Engineer: The target is a nuclease from Herelleviridae sp., and the site is a largely helical surface rich in charged side chains. The binder is an antibody Fv, numbered sequentially along each chain.

Target: MGRPEHYVEGYLVDECRRRGWWTAKFTSPGMRGVPDQIIVTPKRTCFVETKSDVGSVRRQQIRVITMMRRAGAHVYVAHTRADVDAIIEELSTYNQI

Starting antibody: VH: QVQLQQSRAELARPGASVKMSCKASGYTLIDYLMQWVKQRPGQALEWIGYIAANTGFTKNNQKFKDKATLTADKSSSTAYMQLSSLTSDDSAVYYCARKHRALDYWGQGTTLTVSS VL: DIVLTQSPAILSVTPGDSVSLSCRASQSIKNNLHWYQQRSHESPRLLITYATKLASGIPSRFSGNGSGTDFTLNINSVETEDFGMYFCQQLYVSPYTFGGGTKLEIK

Co-folded model of the target and the binder:
């Protein structure tokens, strides 16, 4: 079952904003395959690649995510709103205030 | 018409295990966390944990870490909870509930009675 | 664990009265506080999300306010179907705890 492209991304942005976290689309003019979003919270900055429930992470995206993780970045992949909720919960626990 | 249909009441002996189910309809199971809640008669609700059905990821209240095991079957749109090493303290009504911001839809509950 | 303390434990009223139910958190949970109604022999029903947002299908006589540690559920002009248990829940940090409940009963 396919959903609008922004179904997961919009939910991620909304839930981050409810918590006062900064979000923006993340792009790299010279590099394809970077994650869609950067999220800044008090104790962790991370990146999230959002996909529809039928979408897959392309080969180039896998390479970029792997390289970013090896360099120490926190990178998540979310196919569903449930995935977003789990990411949000992890970030909330990490920032526990 | 979101519905969460839970399995029938269970009667069990101390030391046994039971596995109860929660069948989701009217929405896609993998889109929302499925939460589980315990309610003993006349007592407050207790959060047991949740499952993300797409990945199988779970988070449990530490109190239930060795008591409750959460699983899901995407193809049948059904979440499961197994309770092990039953005691009389496990006698309660157990609810599944969908999380969308809060717990917006609840199953009808499955009553577990543990008696010797 | 975050403790939610609901008061009063029992609230006896006549239909038409307006009432306020209290939920107090042991530490700040910002606005991540949610209210549920549970009528006798039924499963809980979501009333309010994020302290103030009325859930779909809930009558406007219900409202919520508060933030941080002090939260209130208001029922304007109680109707006969409103009698039952009311629980608050925090979803700020796991374990996601519930309050002990307030029983709204007919005087």
């Amino acid at each position: 079952m396919g959903r609008p492209e922004h179904y997961v991304e919009g939910y991620l942005v909304d839930e981050c904003r409810r918590r006062g976290w900064w979000t923006a689309k993340f792009t790299s003019p010279g590099m394809r395959g970077v994650p869609d979003q950067i999220i800044v919270t008090p104790k962790r900055t991370c990146f999230v690649e959002t996909k529809s429930d039928v979408g897959s992470v392309r080969r180039q995206q896998i390479r970029v995510i792997t390289m970013m993780r090896r360099a120490g970045a926190h990178v998540y992949v979310a196919h569903t709103r449930a995935d977003v909720d789990a990411i949000i919960e992890e970030l909330s626990t990490y920032n526990q205030i | 018409q979101v519905q969460l249909q839970q399995s029938r009441a269970e009667l069990a002996r101390p030391g046994a295990s039971v596995k109860m189910s929660c069948k989701a309809s009217g929405y896609t199971l993998i889109d929302y966390l499925m939460q589980w809640v315990k309610q003993r008669p006349g007592q407050a609700l207790e959060w047991i944990g949740y499952i993300a059905a797409n990945t199988g990821f779970t988070k449990n209240n530490q109190k239930f870490k060795d008591k409750a095991t959460l699983t899901a079957d995407k193809s049948s749109s059904t979440a499961y909870m197994q309770l092990s090493s039953l005691t009389s303290d496990d006698s309660a009504v157990y609810y599944c509930a969908r999380k969308h911001r809060a717990l917006d839809y609840w199953g009808q509950g499955t009553t577990l009675t543990v008696s010797s | 664990d975050i403790v939610l303390t609901q008061s009063p434990a029992i609230l006896s009223v006549t239909p038409g009265d307006s009432v306020s139910l209290s939920c107090r958190a042991s530490q700040s949970i910002k606005n991540n506080l949610h209210w549920y109604q549970q009528r006798s022999h039924e499963s809980p029903r979501l009333l309010i999300t994020y302290a103030t947002k009325l859930a779909s299908g809930i009558p406007s006589r219900f409202s919520g306010n508060g933030s941080g540690t002090d939260f209130t559920l208001n029922i304007n002009s109680v109707e006969t179907e409103d009698f039952g248990m009311y629980f608050c829940q925090q979803l700020y940090v796991s374990p996601y705890t519930f309050g002990g409940g307030t029983k709204l009963e007919i005087k």

How do they meet?

Analyst: Every structure here, and every gain, loss or tie, is computed rather than measured. Target E89 takes hydrogen bonds from heavy Y50 and light S94 and a salt bridge from heavy K59. Heavy D31, K99 and R101 pair with target R3, D85 and E15, respectively, though R101 also lies near the like charge of target R18.

Engineer: What does light Y92R do?

Analyst: The tyrosine, in CDR-L3, only grazes target S92. Computed binding goes down, so the starting design remains the incumbent. The variant has no reliable pose, and so faint an original contact doesn't explain the loss.

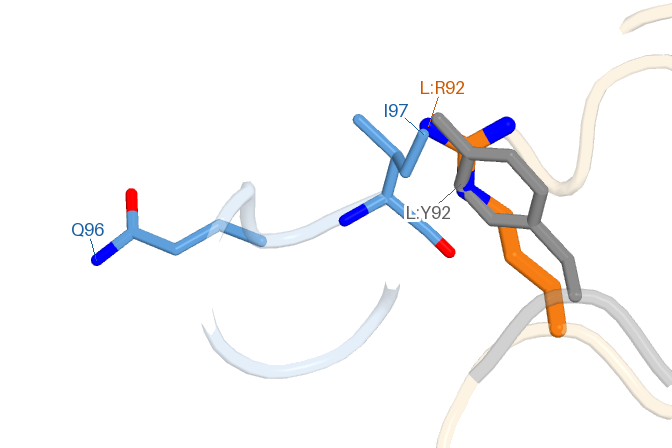
Light Y92R near target Q96 and I97, with the old side chain gray, the new one orange and target residues blue. Here and below, any dashes link polar atoms that lie close in one sampled model; the text follows the consensus of the predictions, so the two can differ.

Engineer: And heavy D31V + heavy R101K + light Y92L?

Analyst: Heavy D31 bridges to target R3 and bonds backbone to backbone with target A82. Heavy R101 pairs with target E15, and light Y92 brushes target S92. The calculation disfavors this design, and its placement is uncertain. Valine cannot keep a salt bridge, which may contribute, but the substitutions aren't separated.

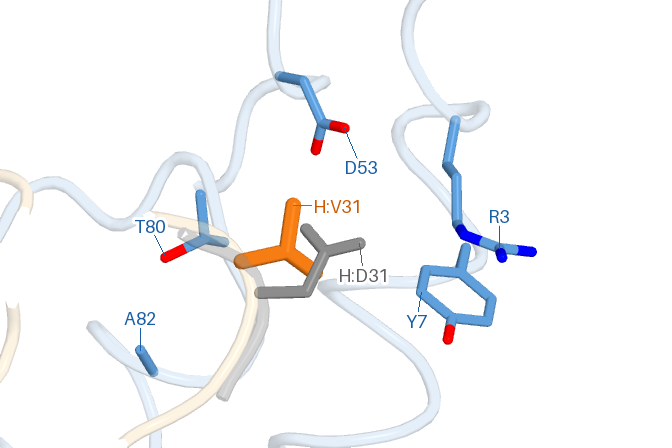
Heavy D31V beside target R3, T80 and A82.

Engineer: How about heavy I30L + heavy Y32M + light S94N?

Analyst: Heavy I30 rests on target T80 and bonds to it through the backbone, heavy Y32 skims target Y7, R81 and A82, and light S94 bonds to target E89. The predicted loss is large. No dependable pose emerges, so disturbed CDR-H1 packing and a spoiled bond to E89 are only possibilities.

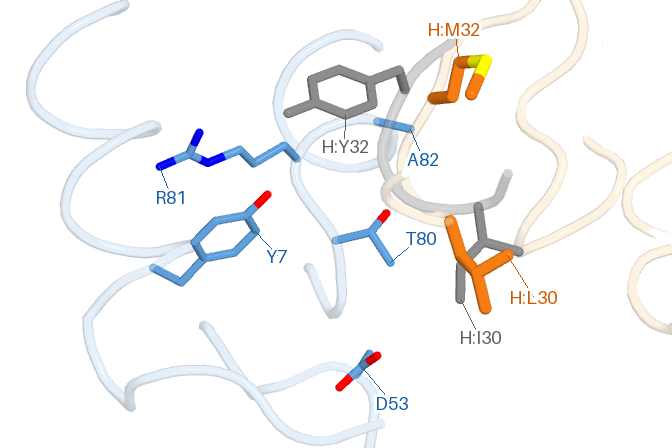
Heavy I30L + heavy Y32M laid onto the earlier pose, near target Y7, T80, R81 and A82.

Engineer: What about heavy Y32I + heavy Y50F + light Y50M?

Analyst: Heavy Y32 touches the target lightly, heavy Y50 bonds to target E89, and light Y50 bonds to target E15 while leaning on R18. Computed binding falls sharply, and the new contacts are unresolved. Both Y50 substitutions remove a hydroxyl that serves a carboxylate, a plausible cost on this surface.

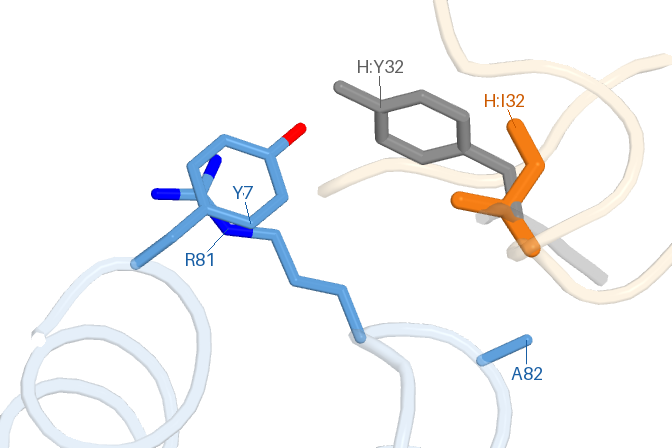
Heavy Y32I superimposed on the earlier pose, with target Y7, R81 and A82.

Engineer: And heavy Y32I + heavy R101K + light Q27W?

Analyst: Heavy Y32 has its glancing contacts, heavy R101 its bridge to target E15, and light Q27 no lasting partner. This design is strongly disfavored by the calculation, with no trustworthy pose. Both heavy substitutions recur from earlier losing designs, but always in company, so neither can take the blame.

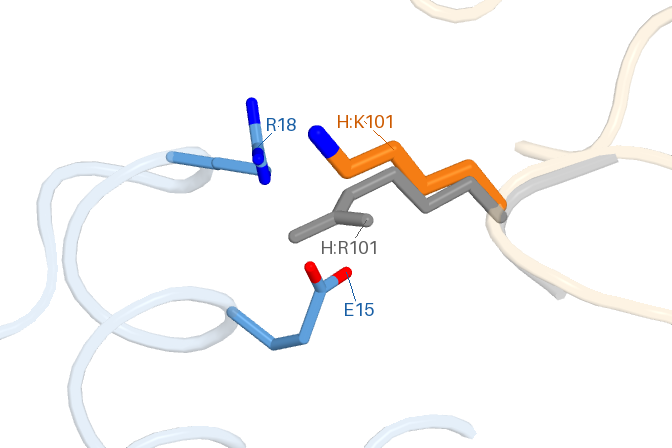
Heavy R101K placed on the earlier pose, beside target E15 and R18.

Engineer: What happens with light Y96F?

Analyst: This CDR-L3 tyrosine just reaches target E89. Computed binding goes up, and the design becomes the incumbent. Phenylalanine packs against E89, suggesting that the ring fits better without its hydroxyl. Elsewhere, heavy N54 settles on target T80 and light V93 on target S92, while heavy R101 loses its bridge to target E15 and its packing on R18.

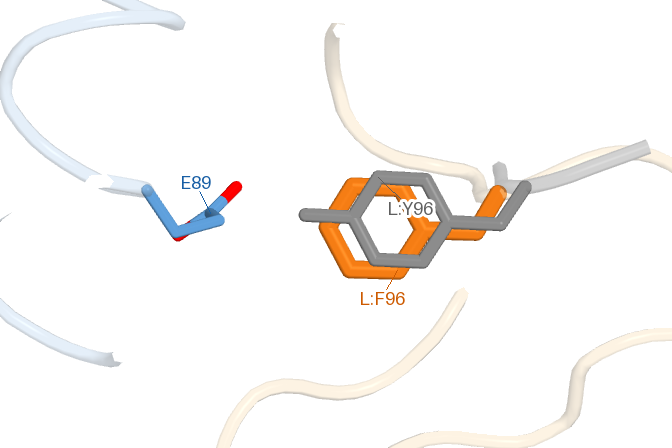
Light Y96F next to target E89.

Engineer: Carrying that forward, what does heavy T55E do?

Analyst: The CDR-H2 threonine grazes target D83. Computed binding is essentially unchanged, and the incumbent stays. Glutamate merely brushes target H79, so this position probably contributes little with either residue. Light Y92 gains packing on target S92, while heavy K99 approaches the like charge of target R19.

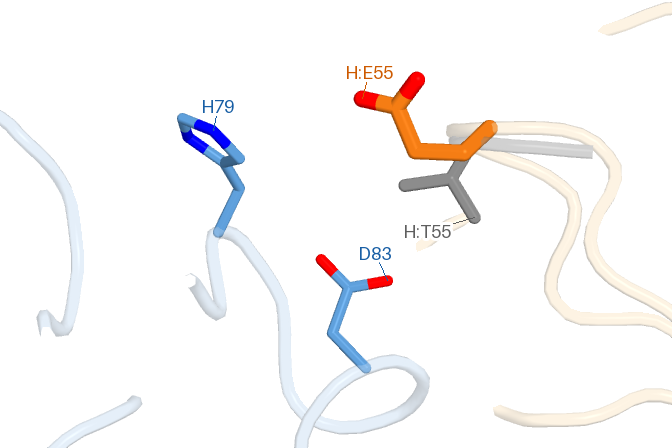
Heavy T55E with target H79 and D83.

Engineer: How does heavy Y32T + heavy N54Y + light V93T fare?

Analyst: Heavy Y32 skims target Y7 and A82, heavy N54 sits against target T80, and light V93 against target S92 and Q96. The result is a large predicted loss, without a credible pose. Tyrosine might crowd T80, and threonine makes the valine's contact more polar, but both explanations are guesses.

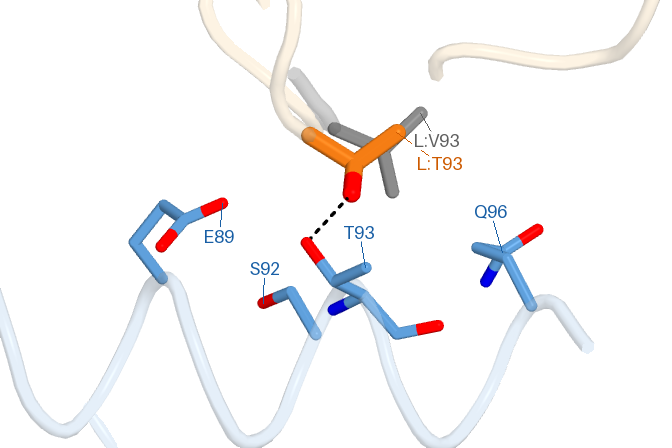
Light V93T among target E89, S92, T93 and Q96.

Engineer: And heavy T28S + heavy R101L + light Y50W?

Analyst: Heavy T28 lies against target M1, heavy R101 sits near the positive target R18, and light Y50 rests on that same arginine. The calculation favors this design, so all three substitutions carry forward. Light W50 spans target R18 and R19, heavy L101 grazes target E15 and R18, and heavy S28 brushes target R3. A broader ring and relief of charge repulsion could both help, though their shares are unknown.

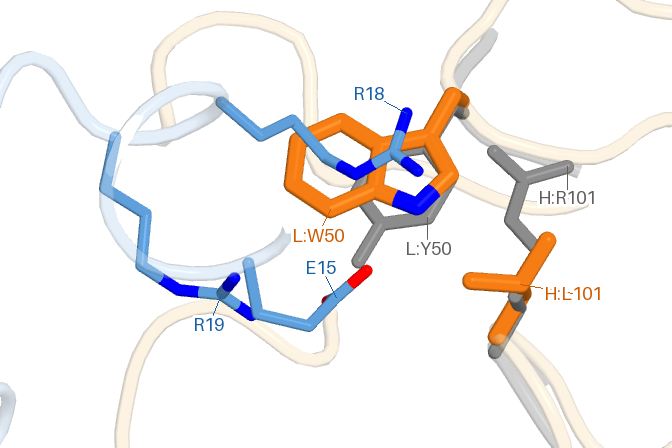
Light Y50W + heavy R101L with target E15, R18 and R19.

Engineer: What about heavy I30A + heavy L33S + light Y92H?

Analyst: Heavy I30 covers target T80, heavy L33 covers target A82 and D85, and light Y92 now both packs against and bonds to target Q96. Computed binding goes down. Heavy A30 and light H92 keep their hydrogen bonds but lose the packing, heavy S33 hardly reaches its partners, and heavy K99 stops packing against target D85. Smaller side chains seem to cost more than is recovered by new hydrogen bonds from heavy D31 and Y32.

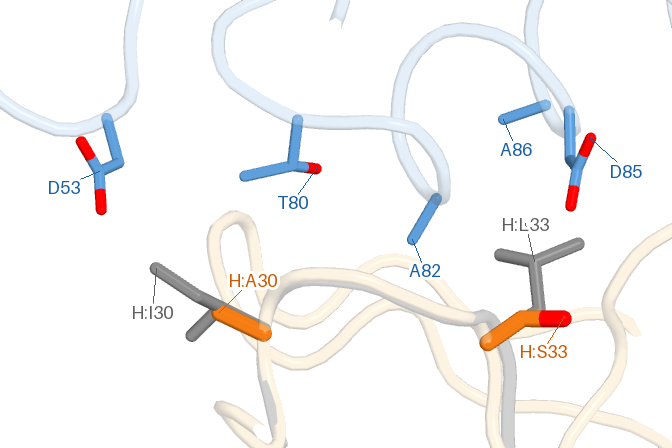
Heavy I30A + heavy L33S near target T80, A82 and D85.

Engineer: What does heavy K99R do?

Analyst: The CDR-H3 lysine lies along target D85 and forms a salt bridge with it. Computed binding drops steeply. Arginine loses those contacts and sits near target R19, another positive charge. This lone substitution shows that keeping the charge isn't enough: the bulkier guanidinium probably cannot fit where lysine meets D85.

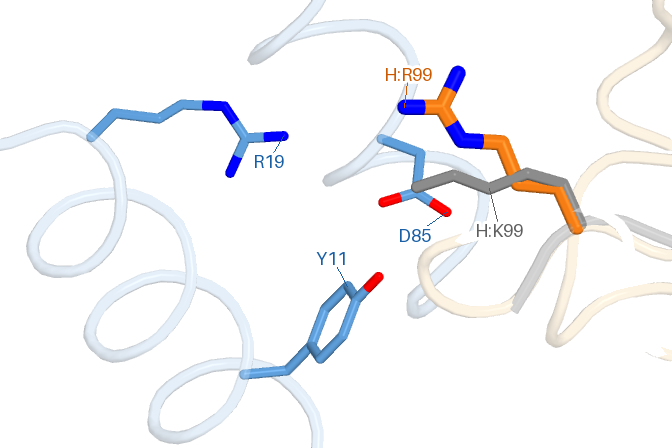
Heavy K99R with target Y11, R19 and D85.

Engineer: And heavy S28I + heavy N54V + light F96D?

Analyst: Heavy S28 brushes target R3, heavy N54 meets target T80, and light F96 presses on target E89. The calculation strongly disfavors the design and gives it no clear placement. Aspartate would replace a packing ring with a negative charge beside E89, a likely liability, though the heavy substitutions may matter too.

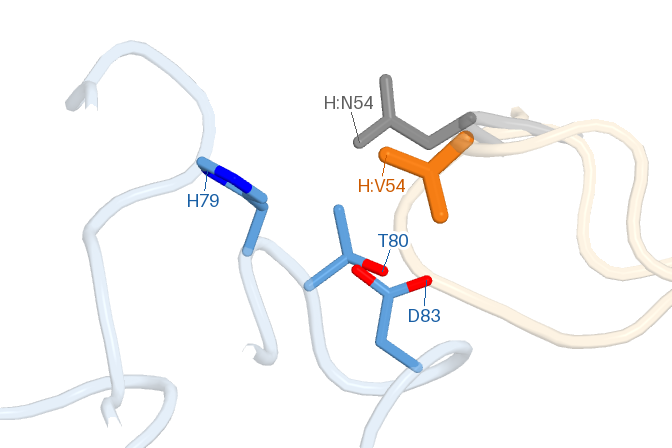
Heavy N54V overlaid on the earlier pose, with target H79, T80 and D83.

Engineer: How about heavy Y32Q + heavy Y50R + light W50Q?

Analyst: Heavy Y32 skims target Y7, R81 and A82, heavy Y50 bonds to target E89, and light W50 covers target R18 and R19. A large predicted loss follows, with the pose undetermined. Arginine could in principle pair with E89, but stripping aromatic rings from these loops may undo their fit.

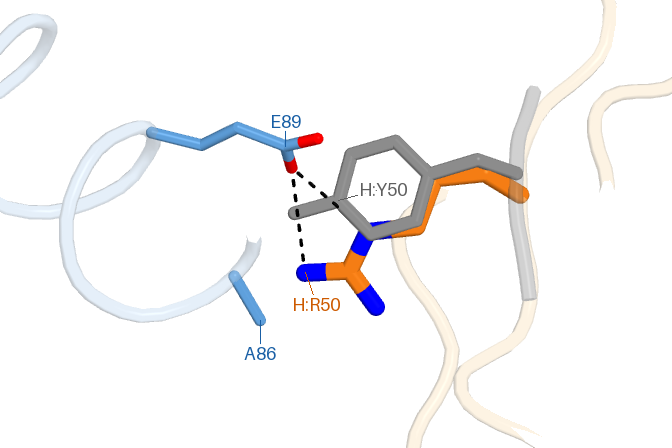
Heavy Y50R beside target A86 and E89.

Engineer: What comes of heavy L33R + heavy Y50L + light Y92V?

Analyst: Heavy L33 rests on target A82 and D85, heavy Y50 bonds to target E89, and light Y92 to target Q96. The calculation rates it about level, so the incumbent stays. The antibody adopts a different pose, with heavy R33 bridging to target D83 and neither heavy L50 nor light V92 in steady contact. The new bridge may offset the lost bonds, which says little about tolerance in the original pose.

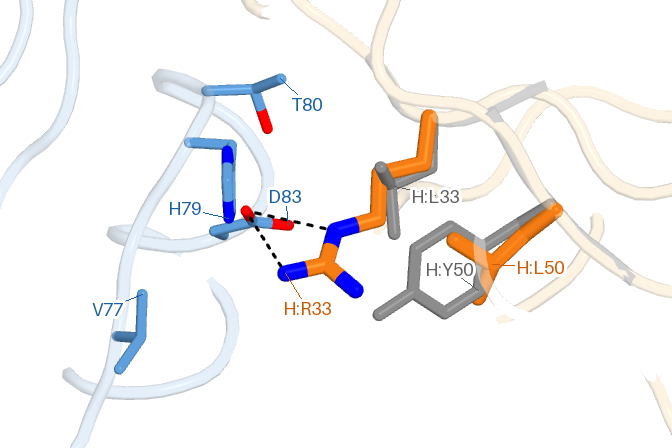
Heavy L33R + heavy Y50L near target H79, T80 and D83, with the old binder laid onto the new pose.

Engineer: And heavy F57V + heavy L101I + light S94M?

Analyst: Heavy F57 lies on target A86, heavy L101 grazes target E15 and R18, and light S94 bonds to target E89. Computed binding goes far down. The pose changes: heavy V57 meets target H79, heavy I101 lands on target D85, A86 and E89, and light M94 has no steady partner. Offering those acids a hydrocarbon while withdrawing a hydrogen bond is probably a poor exchange.

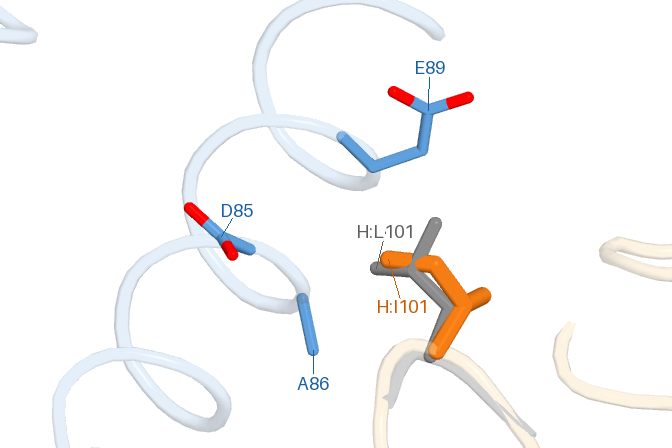
Heavy L101I with target D85, A86 and E89, the old binder superimposed on the new pose.

Engineer: What about heavy L101R + light N31D + light W50Y?

Analyst: Heavy L101 grazes target E15 and R18, light N31 has no stable contact, and light W50 covers target R18 and R19. This is a predicted gain, and it becomes the incumbent. Light D31 forms a salt bridge with target R18. Heavy R101 bridges to target D14 and E15 and rests on Y11, while light Y50 bonds to target E15 and leans on R18.

Target R19 gains packing from light K30 and backbone hydrogen bonds from light L91 and Y92. In exchange, heavy I30 and F57 lose their packing, and light Y92 its bond to target Q96. The new aspartate may ease the repulsion between heavy R101 and target R18, although no design tests it alone.

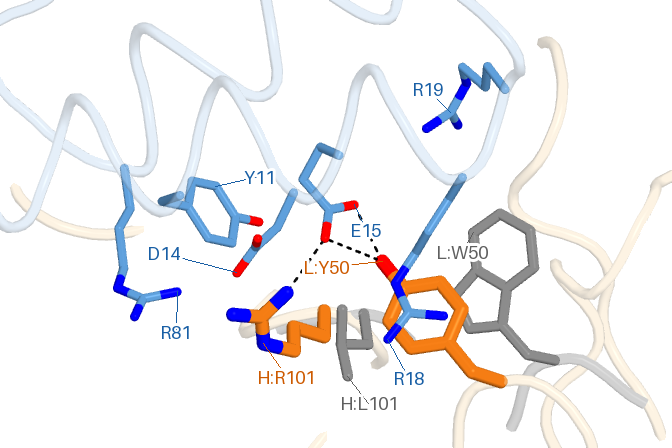
Heavy L101R + light W50Y with target Y11, D14, E15, R18 and R19.

Engineer: Which design is best overall?

Analyst: That one, which the calculation strongly favors over the start, with moderate confidence in its interface. Heavy R101 and light Y50 are original residues restored, so the net substitutions are heavy T28S + light N31D + light Y96F.

Final antibody: VH: QVQLQQSRAELARPGASVKMSCKASGYSLIDYLMQWVKQRPGQALEWIGYIAANTGFTKNNQKFKDKATLTADKSSSTAYMQLSSLTSDDSAVYYCARKHRALDYWGQGTTLTVSS VL: DIVLTQSPAILSVTPGDSVSLSCRASQSIKDNLHWYQQRSHESPRLLITYATKLASGIPSRFSGNGSGTDFTLNINSVETEDFGMYFCQQLYVSPFTFGGGTKLEIK

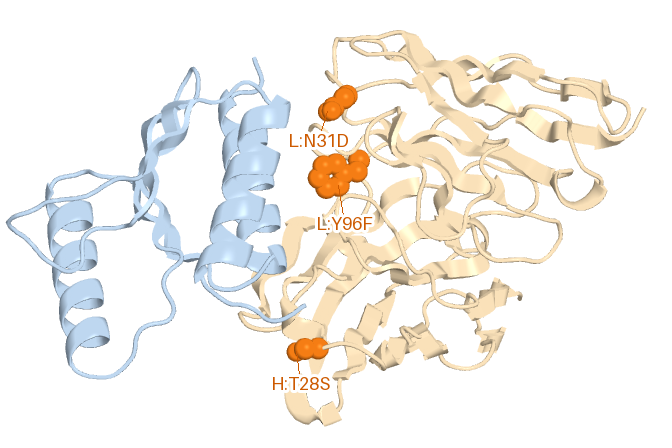
The final complex, with the target pale blue, the binder pale orange and side chains that differ from the start as orange spheres.

Engineer: So what does this target want from a binder?

Analyst: The predictions favor surrounding target E89 with hydroxyl donors at heavy 50 and light 94, lysine at heavy 59 and phenylalanine at light 96. They favor matched charges too: heavy D31 for target R3, heavy K99 for target D85, and heavy R101 for target D14 and E15, accompanied by light D31 for target R18. An aromatic ring at light 50 suits R18, and leucine at heavy 33 supplies packing on target A82 and D85.

The clearest things to avoid are arginine at heavy 99 or light 92, each a predicted loss on its own. Replacing heavy Y32, shrinking the packing residues or putting an acid beside target E89 also looks unfavorable, though that evidence comes only from combined substitutions.